Fitting a nanobody to a citrate-binding protein-like target from Prunus

This site on the Prunus citrate-binding protein-like target asks a binder to cover nonpolar surface while satisfying the charges around it. Tyrosine rings, proline and leucine offer places to pack, but nearby arginines and an aspartate need polar partners or access to water.

Target sequence: MINGPDSQIINSSYLLQGYNYSSGVWEFEAYGYVPYGTSSVCIMQVFGASAPHATTLMLRVYNGSLMYYTGPVLVPNIYDKWFKLNVIHDVDAAKLKVFIDGSLKLEADGRGGTSHAFKCGVYAQHNDSFYMESRWKHIQVLRK

Starting nanobody: EVQLVESGGGLVQAGGSLRLSCVASGITDSNSVMAWYRQPPGNERDWVATIGGSSKFYADSVKGRFTVSRDNAKNTLYLQMNSLEPEDTATYYCWDDDNRIWGQGTLVTVSS

Backbone model:
């Protein structure tokens, strides 16, 4: 389980990774922060899916909007404020739920796979900003 | 290498229906994340619908009127558009997130 210290990730195509899991119901909980100017980056993901796919979930920021991949928009403006993120992955049911500040914003199907991990940080997408940053605190990975 | 080709656009009267198709020339499957976008004349490209697995998501402006679906055996993504309004006039584009590619678009014109 990750119960890590506060993290600031700048200009890296690297995401901090939790422990791998293959079954059960798991939850990522953290406070996240994205400063103005960070765009076209993935800030949180559930890694692992059926080949050839790499991820079961990506939460990306495009011009301040937090999105599931490239849509739908989950939160239209997340810049310059701390938000609480909860991601619940029920592996056996192939279901995910995403909460922002306690409100359910997304329910999505899994994308298969035999091994998964929660990751957070910055991971560049096409046409990313020159400066990429996310901040994370109170990171917990919980098995339910 | 995946290529996307949209078809099914045309001129239709308000209240009518069209079905758009997006044929992929490569491998797609039930776990692919794919989407429809539209670009109204003189405007930016707007998100319309996303399909990922069996999950389907819609923009508020089309919810209840449009349905996204796919036929994996034919490598085809569909957009069923019902109760069309003049505001639905746009070029409709298919997007494949895994391969990060767009189709060429198909024009839909809804007359009043």
């Amino acid at each position: 389980m990750i119960n890590g210290p506060d993290s600031q990730i700048i200009n890296s195509s690297y995401l901090l990774q939790g422990y791998n899991y293959s079954s059960g119901v798991w939850e990522f909980e953290a406070y996240g922060y994205v400063p103005y100017g960070t765009s076209s980056v993935c800030i949180m993901q559930v890694f692992g899916a059926s080949a050839p796919h790499a991820t079961t979930l990506m939460l990306r920021v495009y011009n301040g909007s937090l999105m599931y991949y490239t849509g739908p928009v989950l939160v239209p403006n997340i810049y310059d404020k701390w938000f609480k993120l909860n991601v619940i992955h029920d592996v056996d049911a192939a279901k995910l739920k995403v909460f922002i500040d306690g409100s359910l914003k997304l329910e999505a199907d899994g994308r298969g796979g035999t091994s998964h991990a929660f990751k957070c940080g910055v991971y560049a997408q096409h046409n990313d900003s020159f400066y990429m940053e996310s901040r994370w605190k109170h990171i917990q990975v919980l098995r339910k | 290498e995946v290529q996307l080709v949209e078809s099914g656009g045309g001129l239709v009267q308000a209240g009518g229906s069209l079905r758009l198709s997006c044929v992929a020339s490569g491998i797609t499957d039930s776990n692919s994340v794919m989407a429809w976008y539209r670009q109204p004349p003189g405007n930016e490209r707007d998100w319309v619908a996303t399909i990922g697995g069996s999950s389907k998501f819609y923009a508020d402006s089309v919810k209840g009127r449009f349905t996204v679906s796919r036929d994996n055996a034919k490598n085809t993504l569909y957009l069923q558009m019902n109760s069309l309004e003049p505001e639905d006039t746009a070029t409709y584009y298919c997007w494949d997130d895994d391969n990060r590619i767009w189709g060429q678009g198909t024009l839909v014109t809804v007359s009043s």

Numbering is sequential along each chain and follows no antibody scheme. All structures and binding effects here come from computation, not experiment. Each design is made from and compared with the current lead, initially the starting nanobody.

The first design combines G53S in CDR2 with D97S in CDR3. G53 grazes target D109, while D97 forms a salt bridge with target R60 and rests on Y69. The modelled interaction is essentially unchanged. S53 hydrogen-bonds to D109, but the salt bridge goes, as does binder S55's bond to the D109 backbone. Gains and losses may cancel.

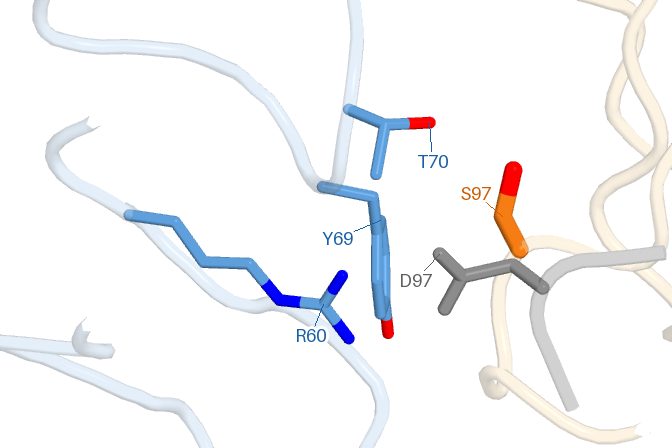
D97S near target R60, Y69 and T70, with the old side chain gray, the new one orange and target residues blue. Each close-up shows one of several predicted models, with close polar atoms joined by dashes; some don't hold up in repeat predictions, and the text doesn't count them.

F57R replaces a CDR2 ring that lies against target Y68, P72, L106 and A108. The modelled interaction gets much weaker, and no reliable pose emerges. This largely nonpolar patch probably offers little compensation for burying a charge.

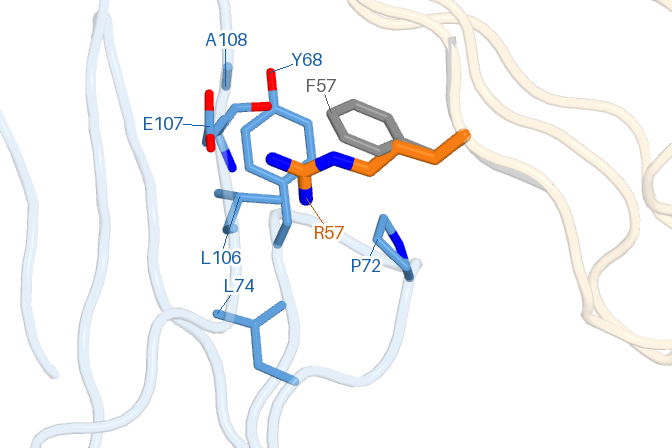
F57R laid onto the lead's pose, near target Y68, P72, L106 and A108.

S55M changes a CDR2 serine that hydrogen-bonds to the backbone and side chain of target D109. Predicted strength stays about level. Methionine keeps a backbone hydrogen bond and lies along target E107, A108 and D109, while binder F57 loses contact with A108. The added packing seems only to repay what is lost.

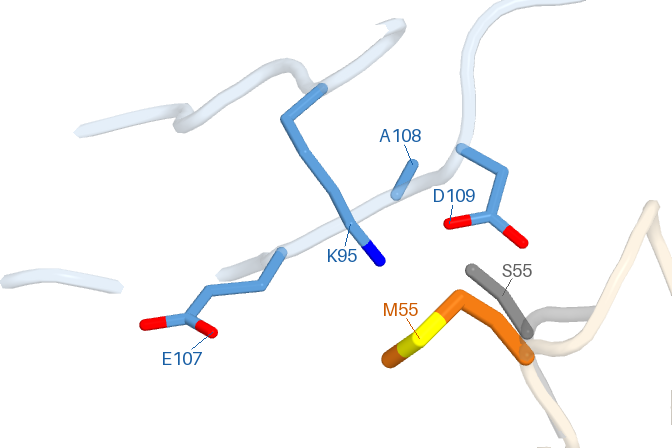
S55M beside target E107, A108 and D109.

N31G comes paired with F57V. N31, in CDR1, touches target R111 and bonds to it through the backbone; F57 covers the nonpolar patch. The result is a far weaker modelled interaction with no dependable structure. Both substitutions remove packing surface, and either could be responsible.

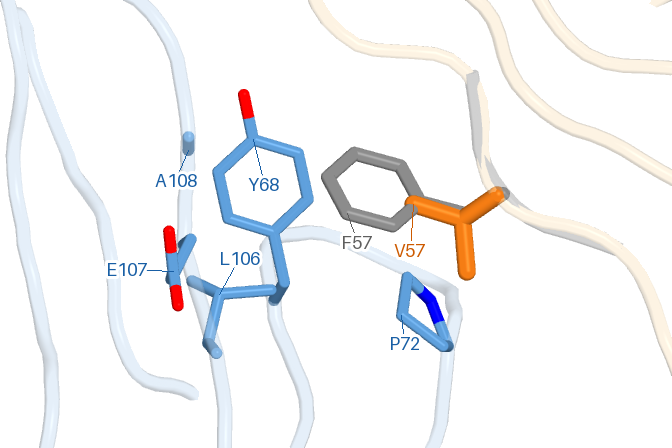
F57V laid onto the lead's pose, near target Y68, P72 and L106.

S55V puts a small branched side chain in place of the serine bonded to target D109. The modelled interaction gets stronger, and this becomes the current lead. Valine sits against target A108 and D109, although the serine's hydrogen bonds and F57's contact with A108 disappear. Its compact shape may fill the space with less loss of freedom than methionine incurs.

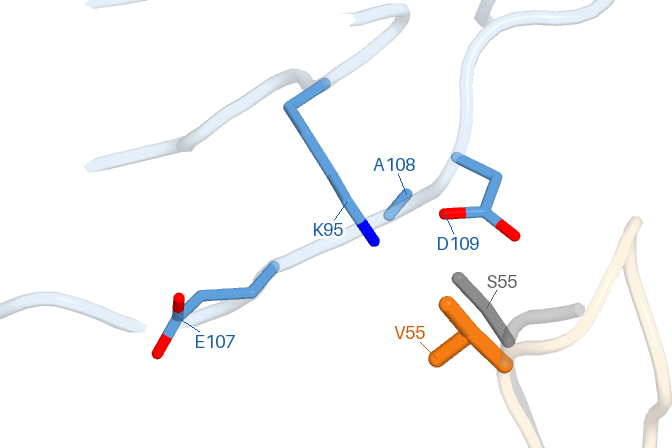
S55V beside target E107, A108 and D109.

With V55 carried forward, G52L and D97W alter a CDR2 glycine that skims target Y68 and D109, and the aspartate paired with target R60. The modelled interaction weakens sharply. L52 reaches target R111, which binder V33 no longer touches, and W97 meets target M58, Y69 and T70 without the salt bridge. Tryptophan's bulk may be the problem, though this pair cannot establish that.

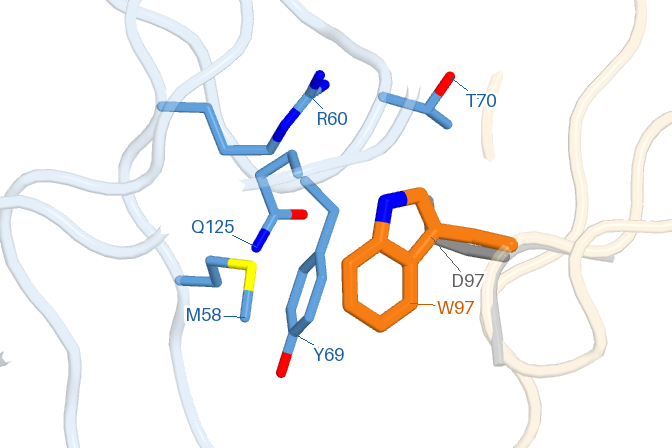
D97W among target M58, R60, Y69 and T70.

Next come G53R, V55S and D97W together. G53 lies at the edge of target D109, V55 contacts A108 and D109, and D97 engages R60 and Y69. Predicted binding is much weaker. Without a trustworthy pose, the contacts cannot say why.

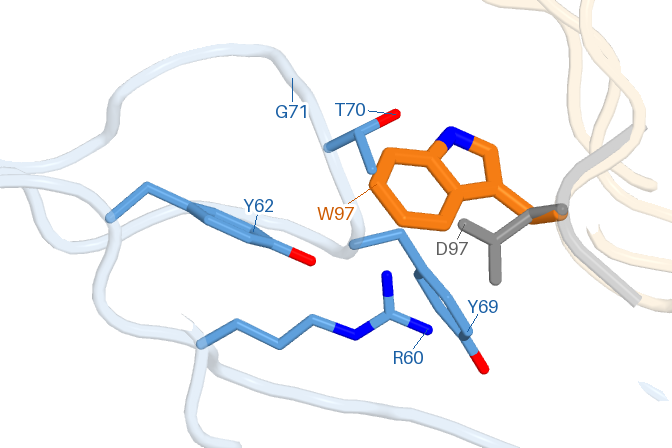
D97W laid onto the lead's pose, near target R60, Y69 and T70.

Another design makes only G53R and D97W, changing the same neighbours of target D109 and R60 while retaining V55. Again the modelled interaction is far weaker and the pose uncertain, so the previous loss does not require serine at 55.

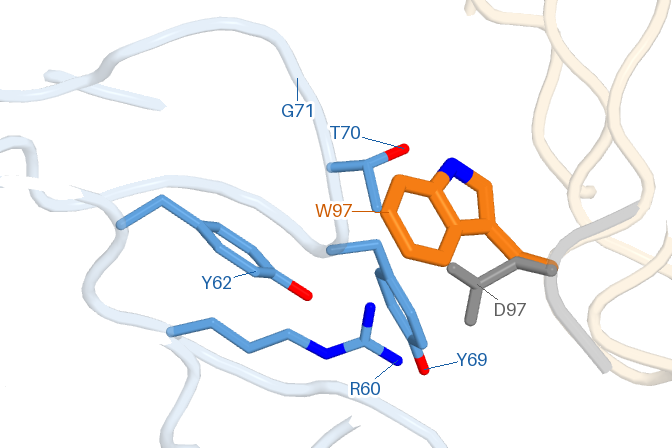
D97W overlaid on the lead's pose, beside target R60, Y62 and Y69.

G53L and S54R both face target D109, which G53 brushes and S54 hydrogen-bonds. The modelled interaction loses a great deal of strength. Yet both new residues contact D109, R54 forms a salt bridge with it, and binder N31 and V55 gain hydrogen bonds. These contacts do not explain the result, a reminder that an attractive charge pair guarantees nothing.

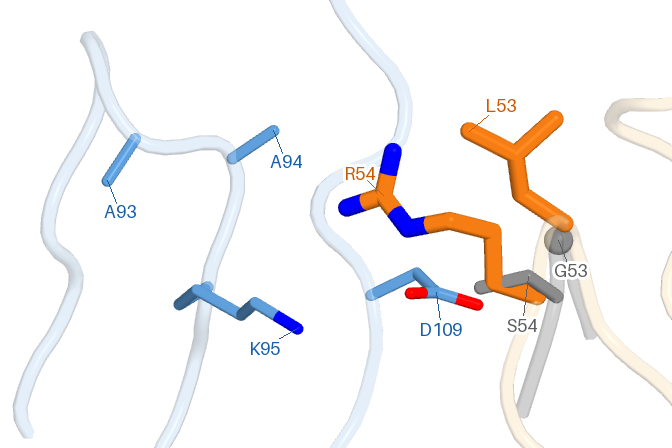
G53L and S54R near target K95 and D109.

S32R and W95L replace residues with only glancing contacts in the current lead: S32 in CDR1 with target H53 and R111, and W95 in CDR3 with T70. The modelled interaction becomes much weaker, leaving no clear pose. Arginine might be repelled by target R111, or the tryptophan might support the binder's own loops.

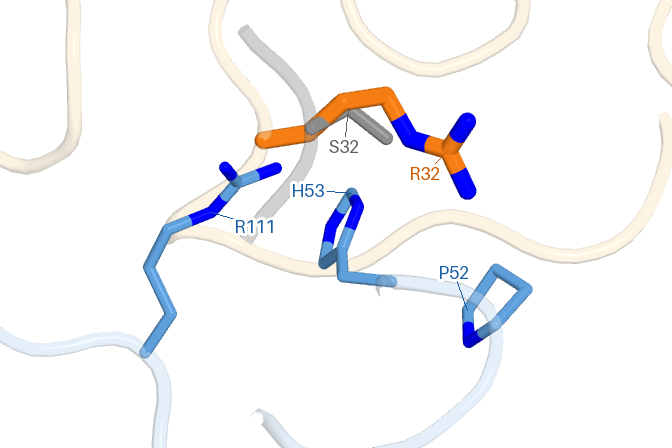
S32R near target P52, H53 and R111.

D97W now appears alone, replacing the partner of target R60 and Y69. Predicted strength falls steeply, and the binder cannot be placed reliably. This substitution is therefore sufficient for a large loss, so the earlier designs containing it say little about its companions.

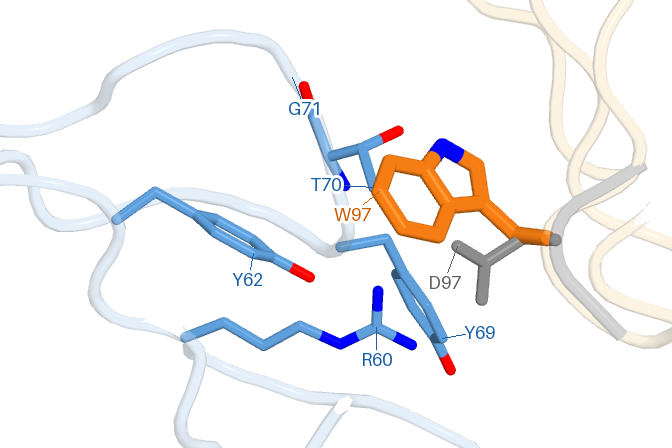
D97W on the lead's pose, with target R60, Y69 and T70.

N31D, V33A and D98F change three neighbours of target R111. N31 bonds to it, V33 in CDR1 touches it and Y69, and D98 in CDR3 forms a salt bridge with it while hydrogen-bonding to H53. A much weaker modelled interaction follows, with no settled pose. Losing both packing and a charge partner around R111 is a plausible cause.

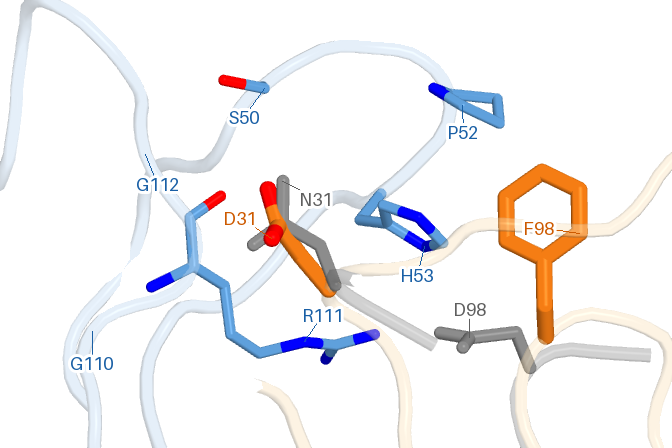
N31D and D98F laid onto the lead's pose, near target H53 and R111.

V55G removes the side chain resting on target A108 and D109. The modelled interaction gets far weaker, and its geometry is uncertain. Since serine, methionine and valine are all accommodated, glycine probably offers too little contact or leaves the loop too flexible.

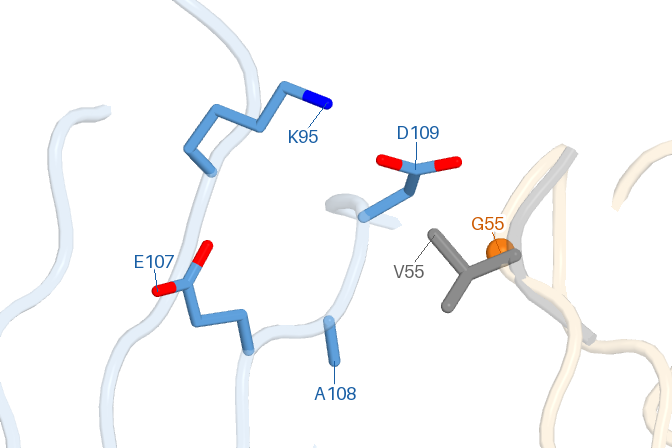
V55G beside target A108 and D109.

V33M and D97I alter two residues touching target Y69; V33 also meets R111, and D97 pairs with R60. The modelled interaction strengthens, and both substitutions join V55 in the current lead. M33 lies against target Y68 and Y69, and I97 stays on Y69. Binder N31 gains a bond to the R111 backbone and binder R100 no longer sits close to the like charge of R60, though some contacts with target H53 go. Better nonpolar coverage of the tyrosines may outweigh the lost salt bridge, but neither substitution can be credited alone.

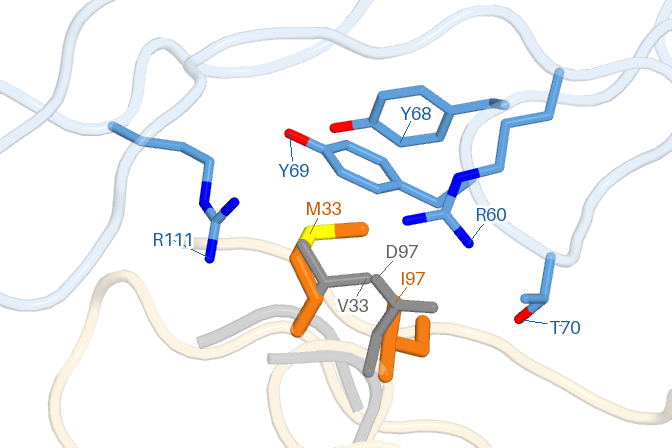
V33M and D97I with target R60, Y68, Y69 and R111.

On this lead, G53R, V55S and I97W change the glycine bordering target D109, the valine on A108 and D109, and the isoleucine on Y69. The modelled interaction is greatly weakened, with no credible pose. Position 97 has accepted aspartate, serine and isoleucine, which suggests that tryptophan is simply too large.

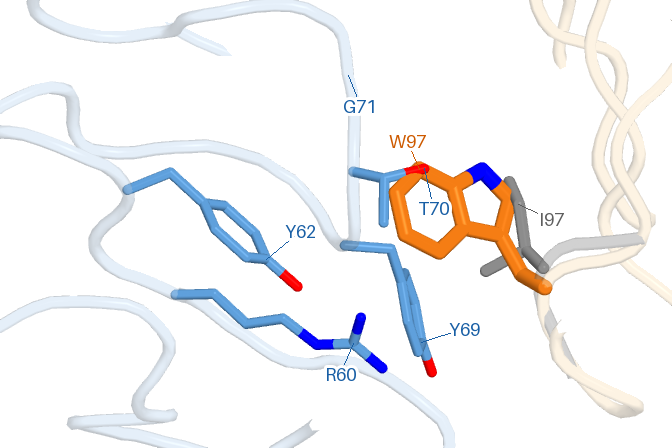
I97W laid onto the lead's pose, near target R60, Y69 and T70.

M33V, G52L and G53R replace the methionine on target Y68 and Y69 and both glycines skirting D109. Predicted binding drops a long way. V33 touches target R111 but neither tyrosine, L52 meets D109 and R111, and R53 leans on D109. Binder D98 regains its contacts with H53, while N31 loses its bond to the R111 backbone. Reduced tyrosine coverage may contribute to the loss.

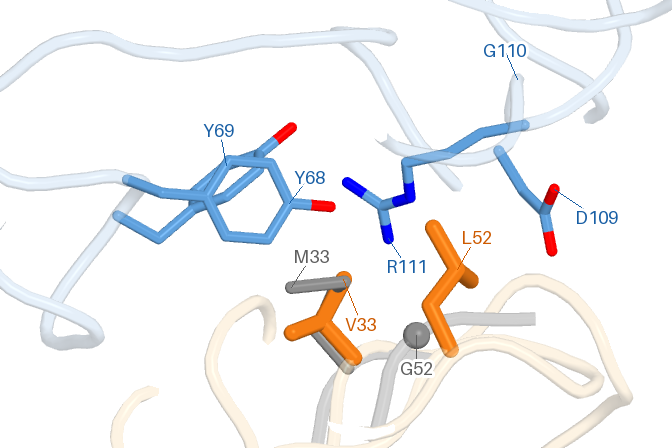
M33V and G52L with target Y68, Y69, D109 and R111.

G52L, G53R and V55S change those same glycines along with the valine that contacts target A108 and bonds through its backbone to D109. The modelled interaction gets stronger, making this the current lead. L52 rests on target R111 and R53 on D109, while S55 restores its hydrogen bonds to D109. Binder F57 regains A108, although N31 loses its bond to the R111 backbone. This design differs from the preceding one only in having M33 and S55, so the larger residues at 52 and 53 appear to depend on one or both.

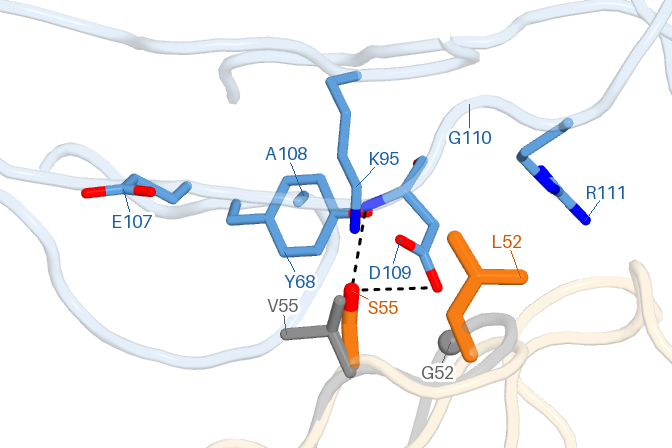
G52L and V55S with target A108, D109 and R111.

That design is the best overall. It carries V33M, G52L, G53R and D97I, with position 55 back to serine. Its interface is confidently predicted, and its modelled interaction is far stronger than the starting nanobody's.

Final sequence: EVQLVESGGGLVQAGGSLRLSCVASGITDSNSMMAWYRQPPGNERDWVATILRSSKFYADSVKGRFTVSRDNAKNTLYLQMNSLEPEDTATYYCWDIDNRIWGQGTLVTVSS

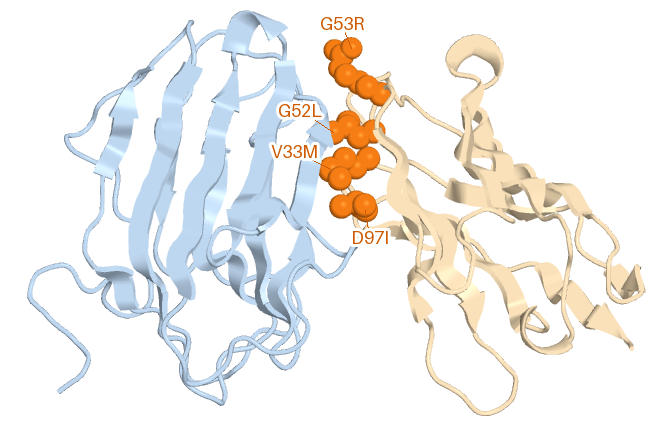
The final complex, with the target pale blue, the binder pale orange and side chains that differ from the start as orange spheres.

The predictions favor a binder that covers this target's nonpolar surface: phenylalanine at 57 over target Y68, P72, L106 and A108, and methionine at 33 together with isoleucine at 97 on the tyrosines. Around these, they favor keeping polar partners, with serines at 54 and 55 for target D109, and N31 and D98 for target R111. Binder Y37, W47 and T50 hold the target loop from T70 to P72, though alternatives there are untested. CDR2 is best judged as a unit, since valine at 55 is favored beside glycines at 52 and 53, whereas leucine and arginine there are favored in the company of M33 and S55. The clearest things to avoid are arginine at 57, glycine at 55 and tryptophan at 97.